Target, a TIGR02444 family protein from Sphingomonadales: MTVARLSREACSLWQFSLAVYEQPQVPPACLMLQDCYGVDVNLLLYAGWRAWRGDALSDAGCVSALRRSDIWRQELVFPLRALRRRAGDLARENPGFAQAYAAVKSCELELEKQQQAMLADGWVHDQGAEADIATTLQVFAASMGIIEEGEVKPALATITAAMESIAR

Starting nanobody, numbered sequentially along the chain: QVQLQESGGGLVQAGGSLRLSCAASGSTFSELIMGWYRQAPGKQRELLASISDRGGTWYADSVKDRFTISRDNAKNTVYLQINSLKPEDTAVYYCNSAEQSGFSEGQSYWGQGTQVTVSS

Structure prediction before any mutation:
């Protein structure tokens, strides 16, 4: 237990997220949750990473994280995503916009890295506790009021299995 | 925008096979993560198989010995071979693509679906 906890603490949120996302079932499940149910994927990854480390968010921690994420999304993520999608449409019609589209995508990636860095550095204060990944992600979805929506539970189960595979 | 069009569904006897196809347009297909879902009446959509832009595959436990996902980048097409069909495989089968740029910058696209009906 102690040795496994130390090994898992050495893996950063970003490294964990990359390893989870390399599994082909993960991006579609996460994007469905994002696009259909408004899930902040970086916050979902953070919640799973905390549980994976043995330091899971509490119910209150999930609520706090959602509030902070909402401000970040409203002020930065949503405007930039809207711009990226419009720039993508322009680039598909006119190759002269290809570099502008790539630059906007790079900017989104930098915001994503910064959000994860802030989360990992205690942006959401919470004491943490032992809980499994499945329970933590279900509490997270329940805090958003979406746990009973059709595809949410199967998507969380898919993502949970992918996260559990990282340590094994 | 990515547009997806499924084909290959139909009526088949139990124990039979079908090959579903999904043609993609409007984006660079080789960069897409492609997947197949199904939805039976009154049930939730179920992810069955996924194939990454690099060719890695994943299958749900319920189908991993009977279904095979593959892709042909020259034809911008993903396939689902569905073998040893059972009546409980009756559903609408949907093609899905994910354009990934980071964890939250991607976009998901869906086809209209193709009906598969397995008679006993």
């Amino acid at each position: 237990m102690t040795v496994a906890r130390l090994s898992r603490e050495a893996c950063s949120l970003w490294q964990f997220s990359l390893a989870v996302y390399e599994q082909p079932q993960v991006p579609p499940a996460c994007l469905m949750l994002q696009d259909c149910y408004g899930v902040d994927v970086n916050l979902l990854l953070y919640a799973g990473w905390r549980a994976w480390r043995g330091d899971a968010l509490s119910d209150a921690g999930c609520v706090s994280a959602l509030r902070r994420s909402d401000i970040w999304r409203q002020e930065l993520v949503f405007p930039l995503r809207a711009l990226r999608r419009r720039a993508g449409d322009l680039a598909r019609e006119n190759p002269g916009f290809a570099q502008a589209y790539a630059a906007v995508k790079s900017c989104e990636l930098e915001l994503e890295k910064q959000q994860q860095a802030m989360l990992a550095d205690g942006w959401v204060h919470d004491q943490g506790a032992e809980a499994d990944i499945a329970t933590t992600l279900q509490v997270f979805a329940a805090s958003m009021g979406i746990i009973e929506e059709g595809e949410v539970k199967p998507a969380l189960a898919t993502i949970t299995a992918a996260m559990e595979s990282i340590a094994r | 925008q990515v547009q997806l069009q499924e084909s290959g569904g139909g009526l088949v006897q139990a124990g039979g096979s079908l090959r579903l196809s999904c043609a993609a347009s409007g984006s660079t297909f080789s960069e897409l993560i492609m997947g197949w879902y199904r939805q039976a009446p009154g049930k939730q959509r179920e992810l069955l198989a996924s194939i990454s832009d690099r060719g890695g595959t994943w299958y749900a436990d319920s189908v991993k010995d009977r279904f095979t996902i593959s892709r042909d980048n020259a034809k911008n097409t993903v396939y689902l071979q569905i073998n040893s069909l059972k009546p409980e495989d009756t559903a609408v089968y949907y093609c899905n693509s994910a354009e990934q740029s980071g964890f939250s910058e991607g976009q998901s696209y869906w086809g209209q679906g193709t009906q598969v009906t397995v008679s006993s």

All structures and binding effects described here came from computational prediction, not from experiments.

## Variant 1

The first variant combined G26I, I33L, G102L and F103V. In CDR3, F103 sat among target W14, S17, L18, Y21, L45, E112 and Q116. I33 lay against target P27 and P28, and both glycines made only marginal contact.

The set was predicted to destabilize the complex severely, and no reliable binding mode emerged. Valine may have been too small to replace the ring, though any of the four changes could have contributed.

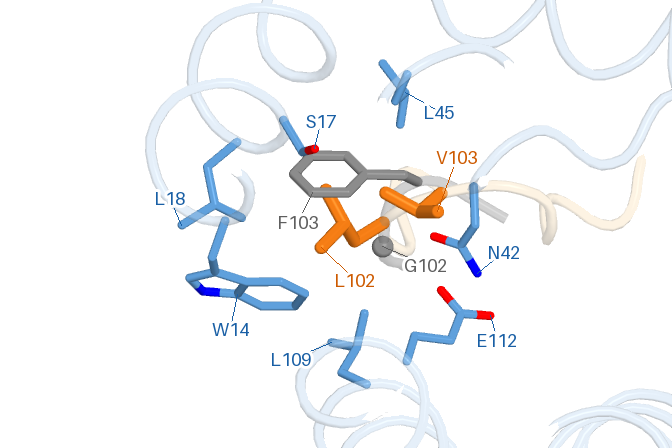
F103V and G102L near target W14, L18, L45 and E112, with old side chains gray, new ones orange and target residues blue. These views use one predicted model apiece and draw its polar contacts as dashes; some don't hold up in repeat predictions, and the text doesn't count them.

## Variant 2

Next came I51L, N96K, F103D and G106I. Apart from F103, the original residues only grazed the target: I51 at P24, N96 at P28, and G106 at L31, Q34, R84 and R85.

This variant badly underperformed the baseline in silico and could not be placed with confidence. Burying aspartate in a largely hydrophobic pocket was one plausible cost.

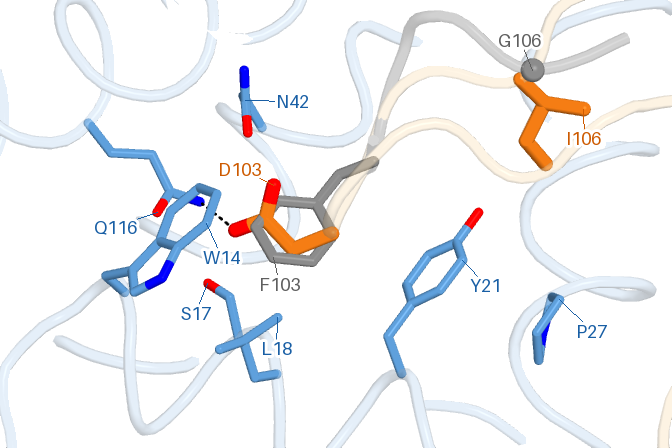
F103D and G106I near target W14, L18, Y21 and P27.

## Variant 3

F103Y added a hydroxyl to the ring beside target W14 and L18, while G106F put a ring where glycine had skimmed target L31.

The pair was expected to hurt greatly, leaving no dependable pose. Either the pocket could not accommodate the hydroxyl or the loop could not accept bulk at 106, or perhaps both.

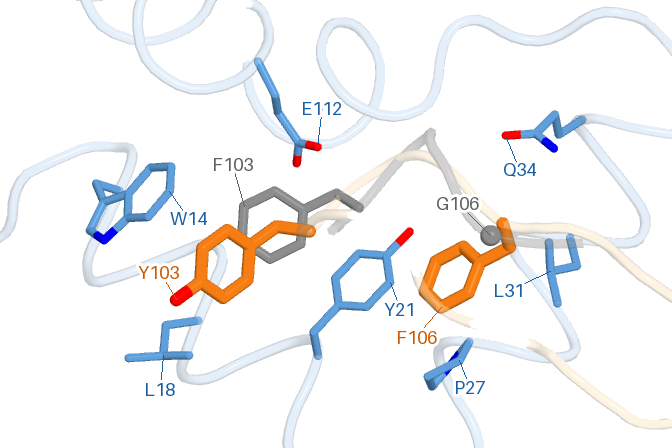
F103Y and G106F near target W14, Y21, L31 and Q34.

## Variant 4

T57S, Q100R, G102F and E105R went in together. Q100 rested on target Y21 and P27, and E105 on target E108, with a backbone hydrogen bond to target R84. T57 and G102 hardly reached the target.

Strong destabilization was predicted, without a trustworthy structure. Arginine at 105 might have been repelled by target R81 and R84, or phenylalanine might have crowded position 102.

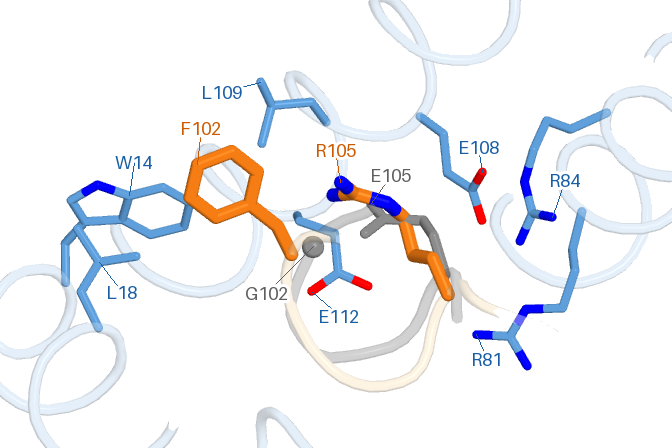
E105R and G102F near target R81, R84, L109 and E112.

## Variant 5

S52N altered a CDR2 serine lying against target P24, and Q107E a CDR3 glutamine hydrogen-bonded to target R85.

These changes were predicted to stabilize the complex, and both entered the baseline. N52 kept the proline contact and added a hydrogen bond to the backbone of target E22. E107 formed salt bridges with target R84 and R85. Matching that positive patch with an acid probably helped, though neither change was tested alone.

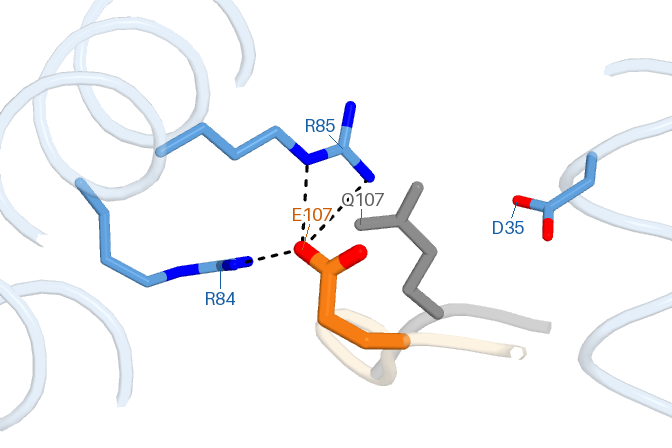
Q107E near target D35, R84 and R85.

## Variant 6

W58Y changed the CDR2 tryptophan covering target P24 and Q25, and F103K replaced the pocket phenylalanine.

In silico, the result underperformed by a wide margin. The nanobody shifted, moving Y58 onto target P28 and A29. K103 still touched target Y21 and L45 but lost W14 and L18, suggesting that a flexible, charged chain anchored the loop poorly.

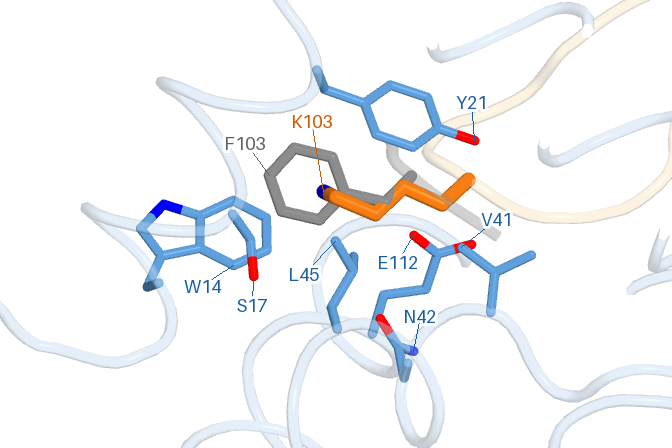
F103K near target W14, Y21, L45 and E112.

## Variant 7

W58F shrank the ring over target P24 and Q25. It came with S108L, at a CDR3 serine that only brushed target L31 and D35.

The combination outperformed the baseline in silico and was carried forward. F58 preserved the tryptophan's contacts, while L108 reached target P28 and M32. Covering that hydrophobic patch was the likeliest benefit, although contacts also changed elsewhere.

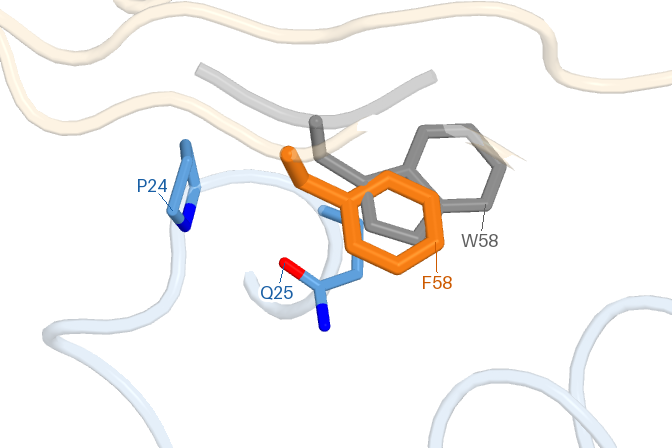
W58F near target P24 and Q25.

## Variant 8

F58G and L108F revisited those positions, which now lay on target P24 and Q25 and on target P28 and M32, respectively.

A large loss of stability was predicted, and the pose became uncertain. Glycine removed the ring's packing surface, and phenylalanine may have fitted less well than leucine at 108.

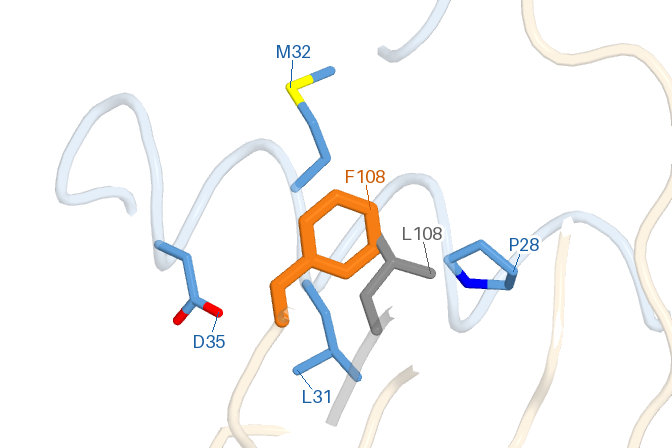
L108F near target P28, L31, M32 and D35.

## Variant 9

S104R and E105W changed adjacent CDR3 residues. S104 hydrogen-bonded to target Q34 and E112, and E105 by now formed salt bridges with target R81 and R84.

The changes were expected to hurt substantially. R104 paired with target E112 but sat near the like charge of target R81, while W105 made little contact. The binder's F103 lost its backbone bond to target Y21, so the added bulk probably distorted the loop.

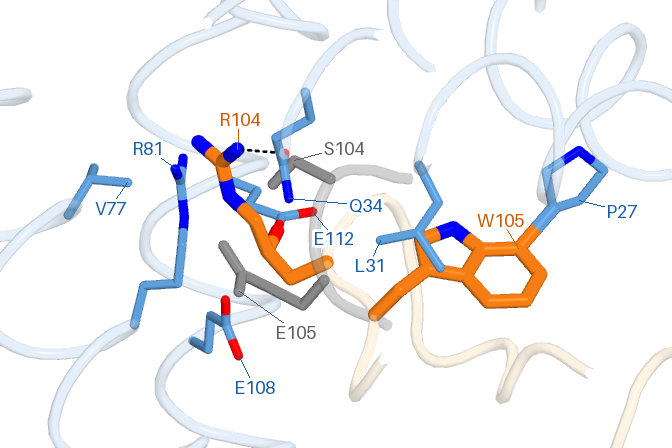
S104R and E105W near target Q34, R81, E108 and E112.

## Variant 10

A98D and L108S made two nonpolar residues polar. Both had touched target P28, and L108 also covered target M32.

This pair heavily underperformed in silico, with no credible pose. Earlier baselines had tolerated serine at 108, so placing a charge against the proline was the stronger suspect.

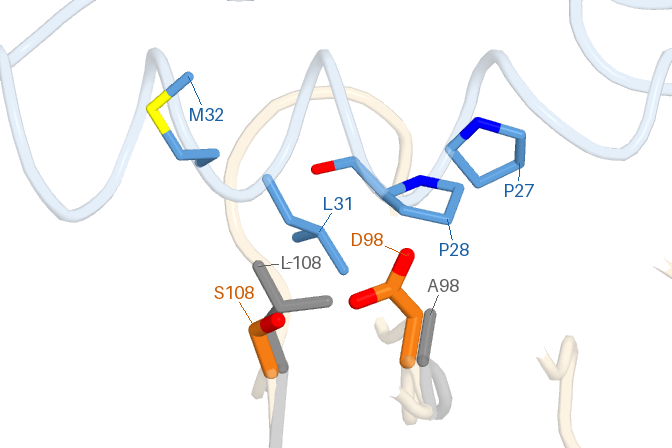
L108S and A98D, overlaid on the baseline pose, near target P28, L31 and M32.

## Variant 11

Here the changes were I33L, S50Q, I51V and E99Q. I33 spanned target P24, P27 and P28, and S50 touched target P24. I51 was peripheral, and E99 had no consistent partner.

The set was predicted to destabilize the complex. Q50 spread across target P24, Q25 and P28, while L33 retained only P27. The longer glutamine may have displaced its neighbor from the prolines.

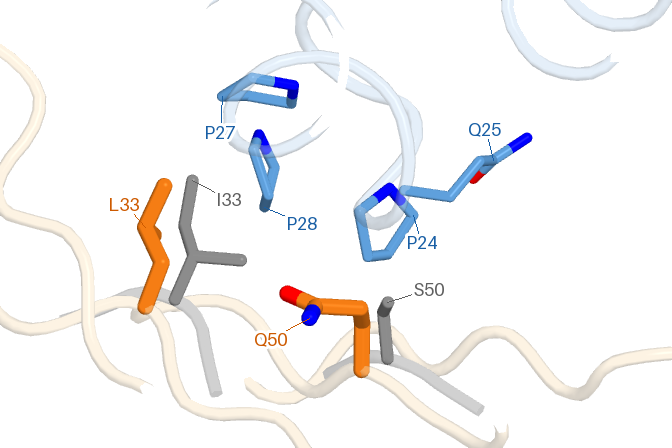
S50Q and I33L near target P24, Q25, P27 and P28.

## Variant 12

S101A replaced a serine at the edge of target K105, and F103H put a smaller, polar ring in the pocket lined by target W14 and L18.

The variant underperformed in silico. A101 touched target R84 and K105, and H103 kept both of phenylalanine's backbone hydrogen bonds but lost packing against target L18, E112 and Q116. Histidine apparently filled the pocket only partly, and salt bridges to target R84 and R85 also disappeared.

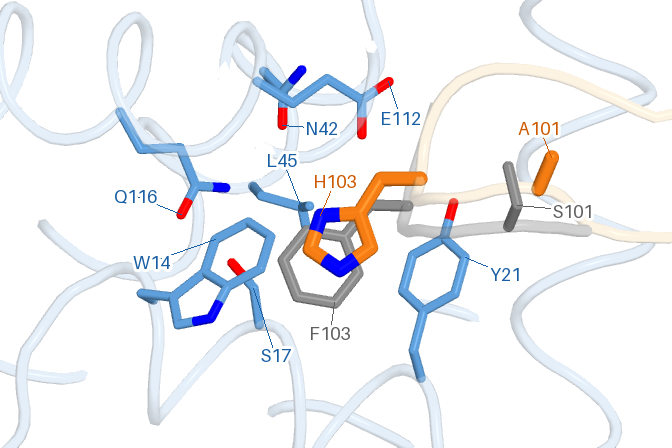
F103H and S101A near target W14, Y21, L45 and Q116.

## Variant 13

I33R, I51K, R54L and G102P were combined. Only I33 had substantial contacts, on the target's prolines. I51, R54 and G102 lay at the fringes of target P24, E22 and Y21, respectively.

The prediction was for marked destabilization, with no convincing placement. Arginine probably suited the nonpolar prolines poorly, and proline at 102 could have strained CDR3.

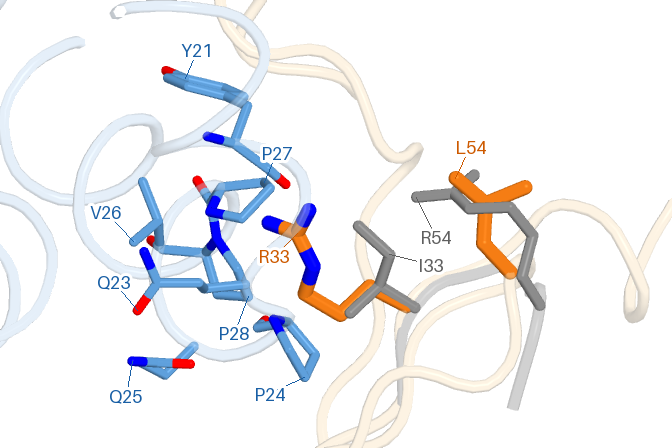
I33R and R54L, overlaid on the baseline pose, near target P24, Q25, P27 and P28.

## Variant 14

This variant carried I33L, S50N, F58Y and G106A. The first three positions surrounded target P24, while the G106 backbone hydrogen-bonded to target R85.

Together they were expected to hurt. L33 and Y58 kept their predecessors' contacts, and N50 gained a bond to the target P24 backbone. However, A106 traded the R85 bond for contact with target L31, and the framework lost polar links to target G150 and E151. Even a methyl at 106 may have repositioned the loop.

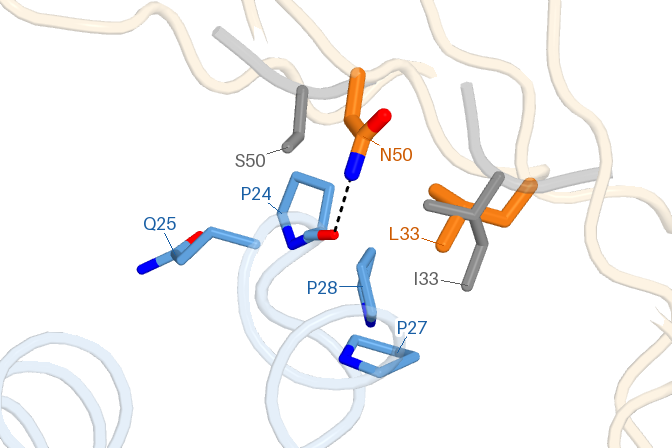
I33L and S50N near target P24, Q25, P27 and P28.

## Variant 15

I51V trimmed a residue just skirting target P24, and G106T replaced the glycine bonded to target R85.

A steep drop in stability was predicted. V51 remained peripheral, while T106 touched target L31 and lost the R85 bond. Every substitution tried at 106 had appeared in a losing variant, suggesting that the loop needed glycine's small size or backbone freedom.

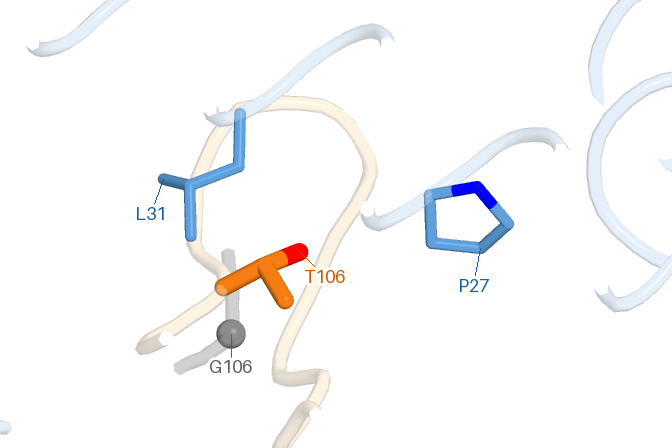
G106T near target P27 and L31.

## Variant 16

T28N, Q100V, S101N and E105G came next. T28 had no regular contact, Q100 lay on target Y21 and P27, and S101 grazed target K105. E105 bridged target R81 and R84 but also sat close to target E108.

The four were predicted to stabilize the complex and became part of the baseline. V100 covered the same surface with a nonpolar side chain, and N101 bonded to the target K105 backbone. G105 gave up the salt bridges, E107 gained one with target R92, and N28 stayed clear. Relief of repulsion from target E108 may have contributed, but no change was isolated.

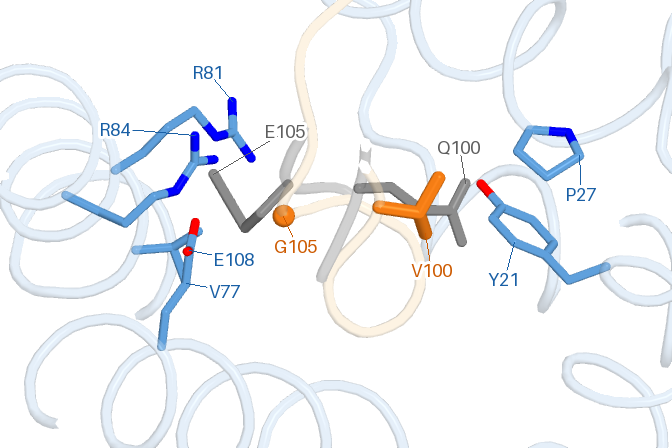
E105G and Q100V near target Y21, P27, R81 and E108.

## Variant 17

G56I and A98I enlarged two residues now making only faint contact, G56 with target P24 and A98 with target P28 and L31.

Predicted stability was essentially unchanged, so the baseline stayed. I56 reached target E22, and I98 settled against target P28 and L31. Losses elsewhere, including the salt bridge from binder R45 to target E151, may have canceled those gains.

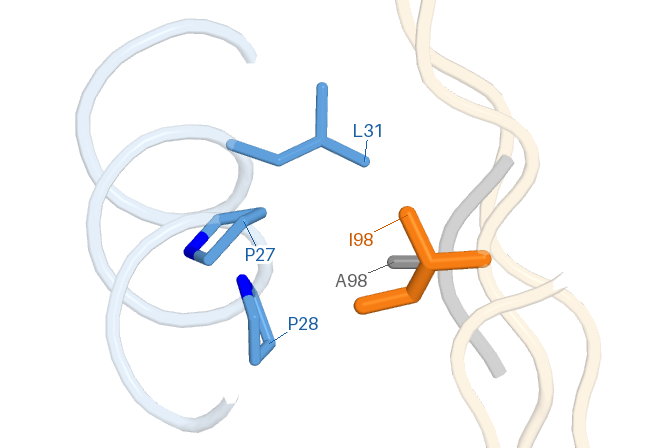
A98I near target P27, P28 and L31.

## Variant 18

F103R replaced the ring among target W14, L18 and Y21, and Y109P changed a tyrosine lightly touching target R92.

The variant underperformed dramatically in silico, and the binding mode shifted. R103 hydrogen-bonded to target N42 and kept some packing but lost both backbone bonds, while P109 had no lasting contact. Arginine, like lysine, seemed unable to seat the loop, though the proline could also have disturbed it.

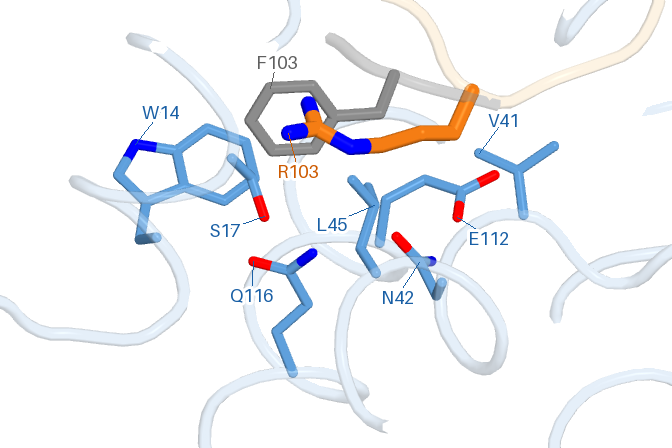
F103R near target W14, V41, N42 and L45.

## The best design

Variant 16 was best overall, carrying T28N, S52N, W58F, Q100V, S101N, E105G, Q107E and S108L. It far outperformed the start in silico, with a confidently modelled interface.

Final sequence: QVQLQESGGGLVQAGGSLRLSCAASGSNFSELIMGWYRQAPGKQRELLASINDRGGTFYADSVKDRFTISRDNAKNTVYLQINSLKPEDTAVYYCNSAEVNGFSGGELYWGQGTQVTVSS

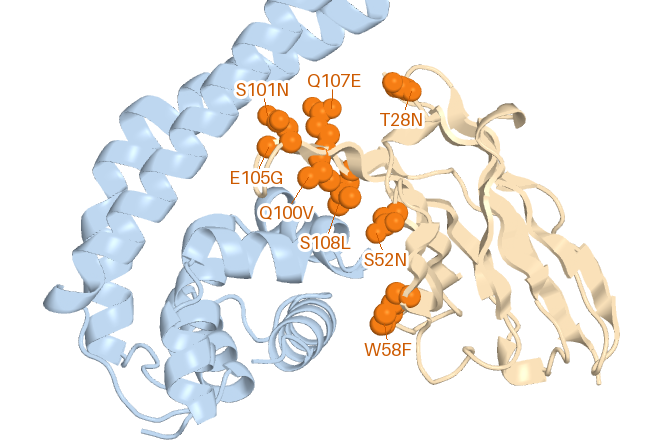
The final complex, with the target pale blue, the binder pale orange and side chains that differ from the start as orange spheres.

The predictions favored phenylalanine at binder position 103, filling the pocket around target W14, L18, Y21 and L45. Every replacement lost, although each came with other changes. Around it, they favored a compact loop, with glycines at 102, 105 and 106, and N101 and S104 supplying hydrogen bonds.

The target surface from P24 to M32 was best matched by nonpolar binder residues: I33, F58, V100 and L108. Polar partners suited the edges, with binder E107 facing target R84, R85 and R92, N52 and R54 engaging target E22, and framework Q44 and R45 holding target G150 and E151. The predictions argued against charge in the pocket or against the prolines, bulk at binder positions 102 and 104 to 106, and removal of the ring at 58.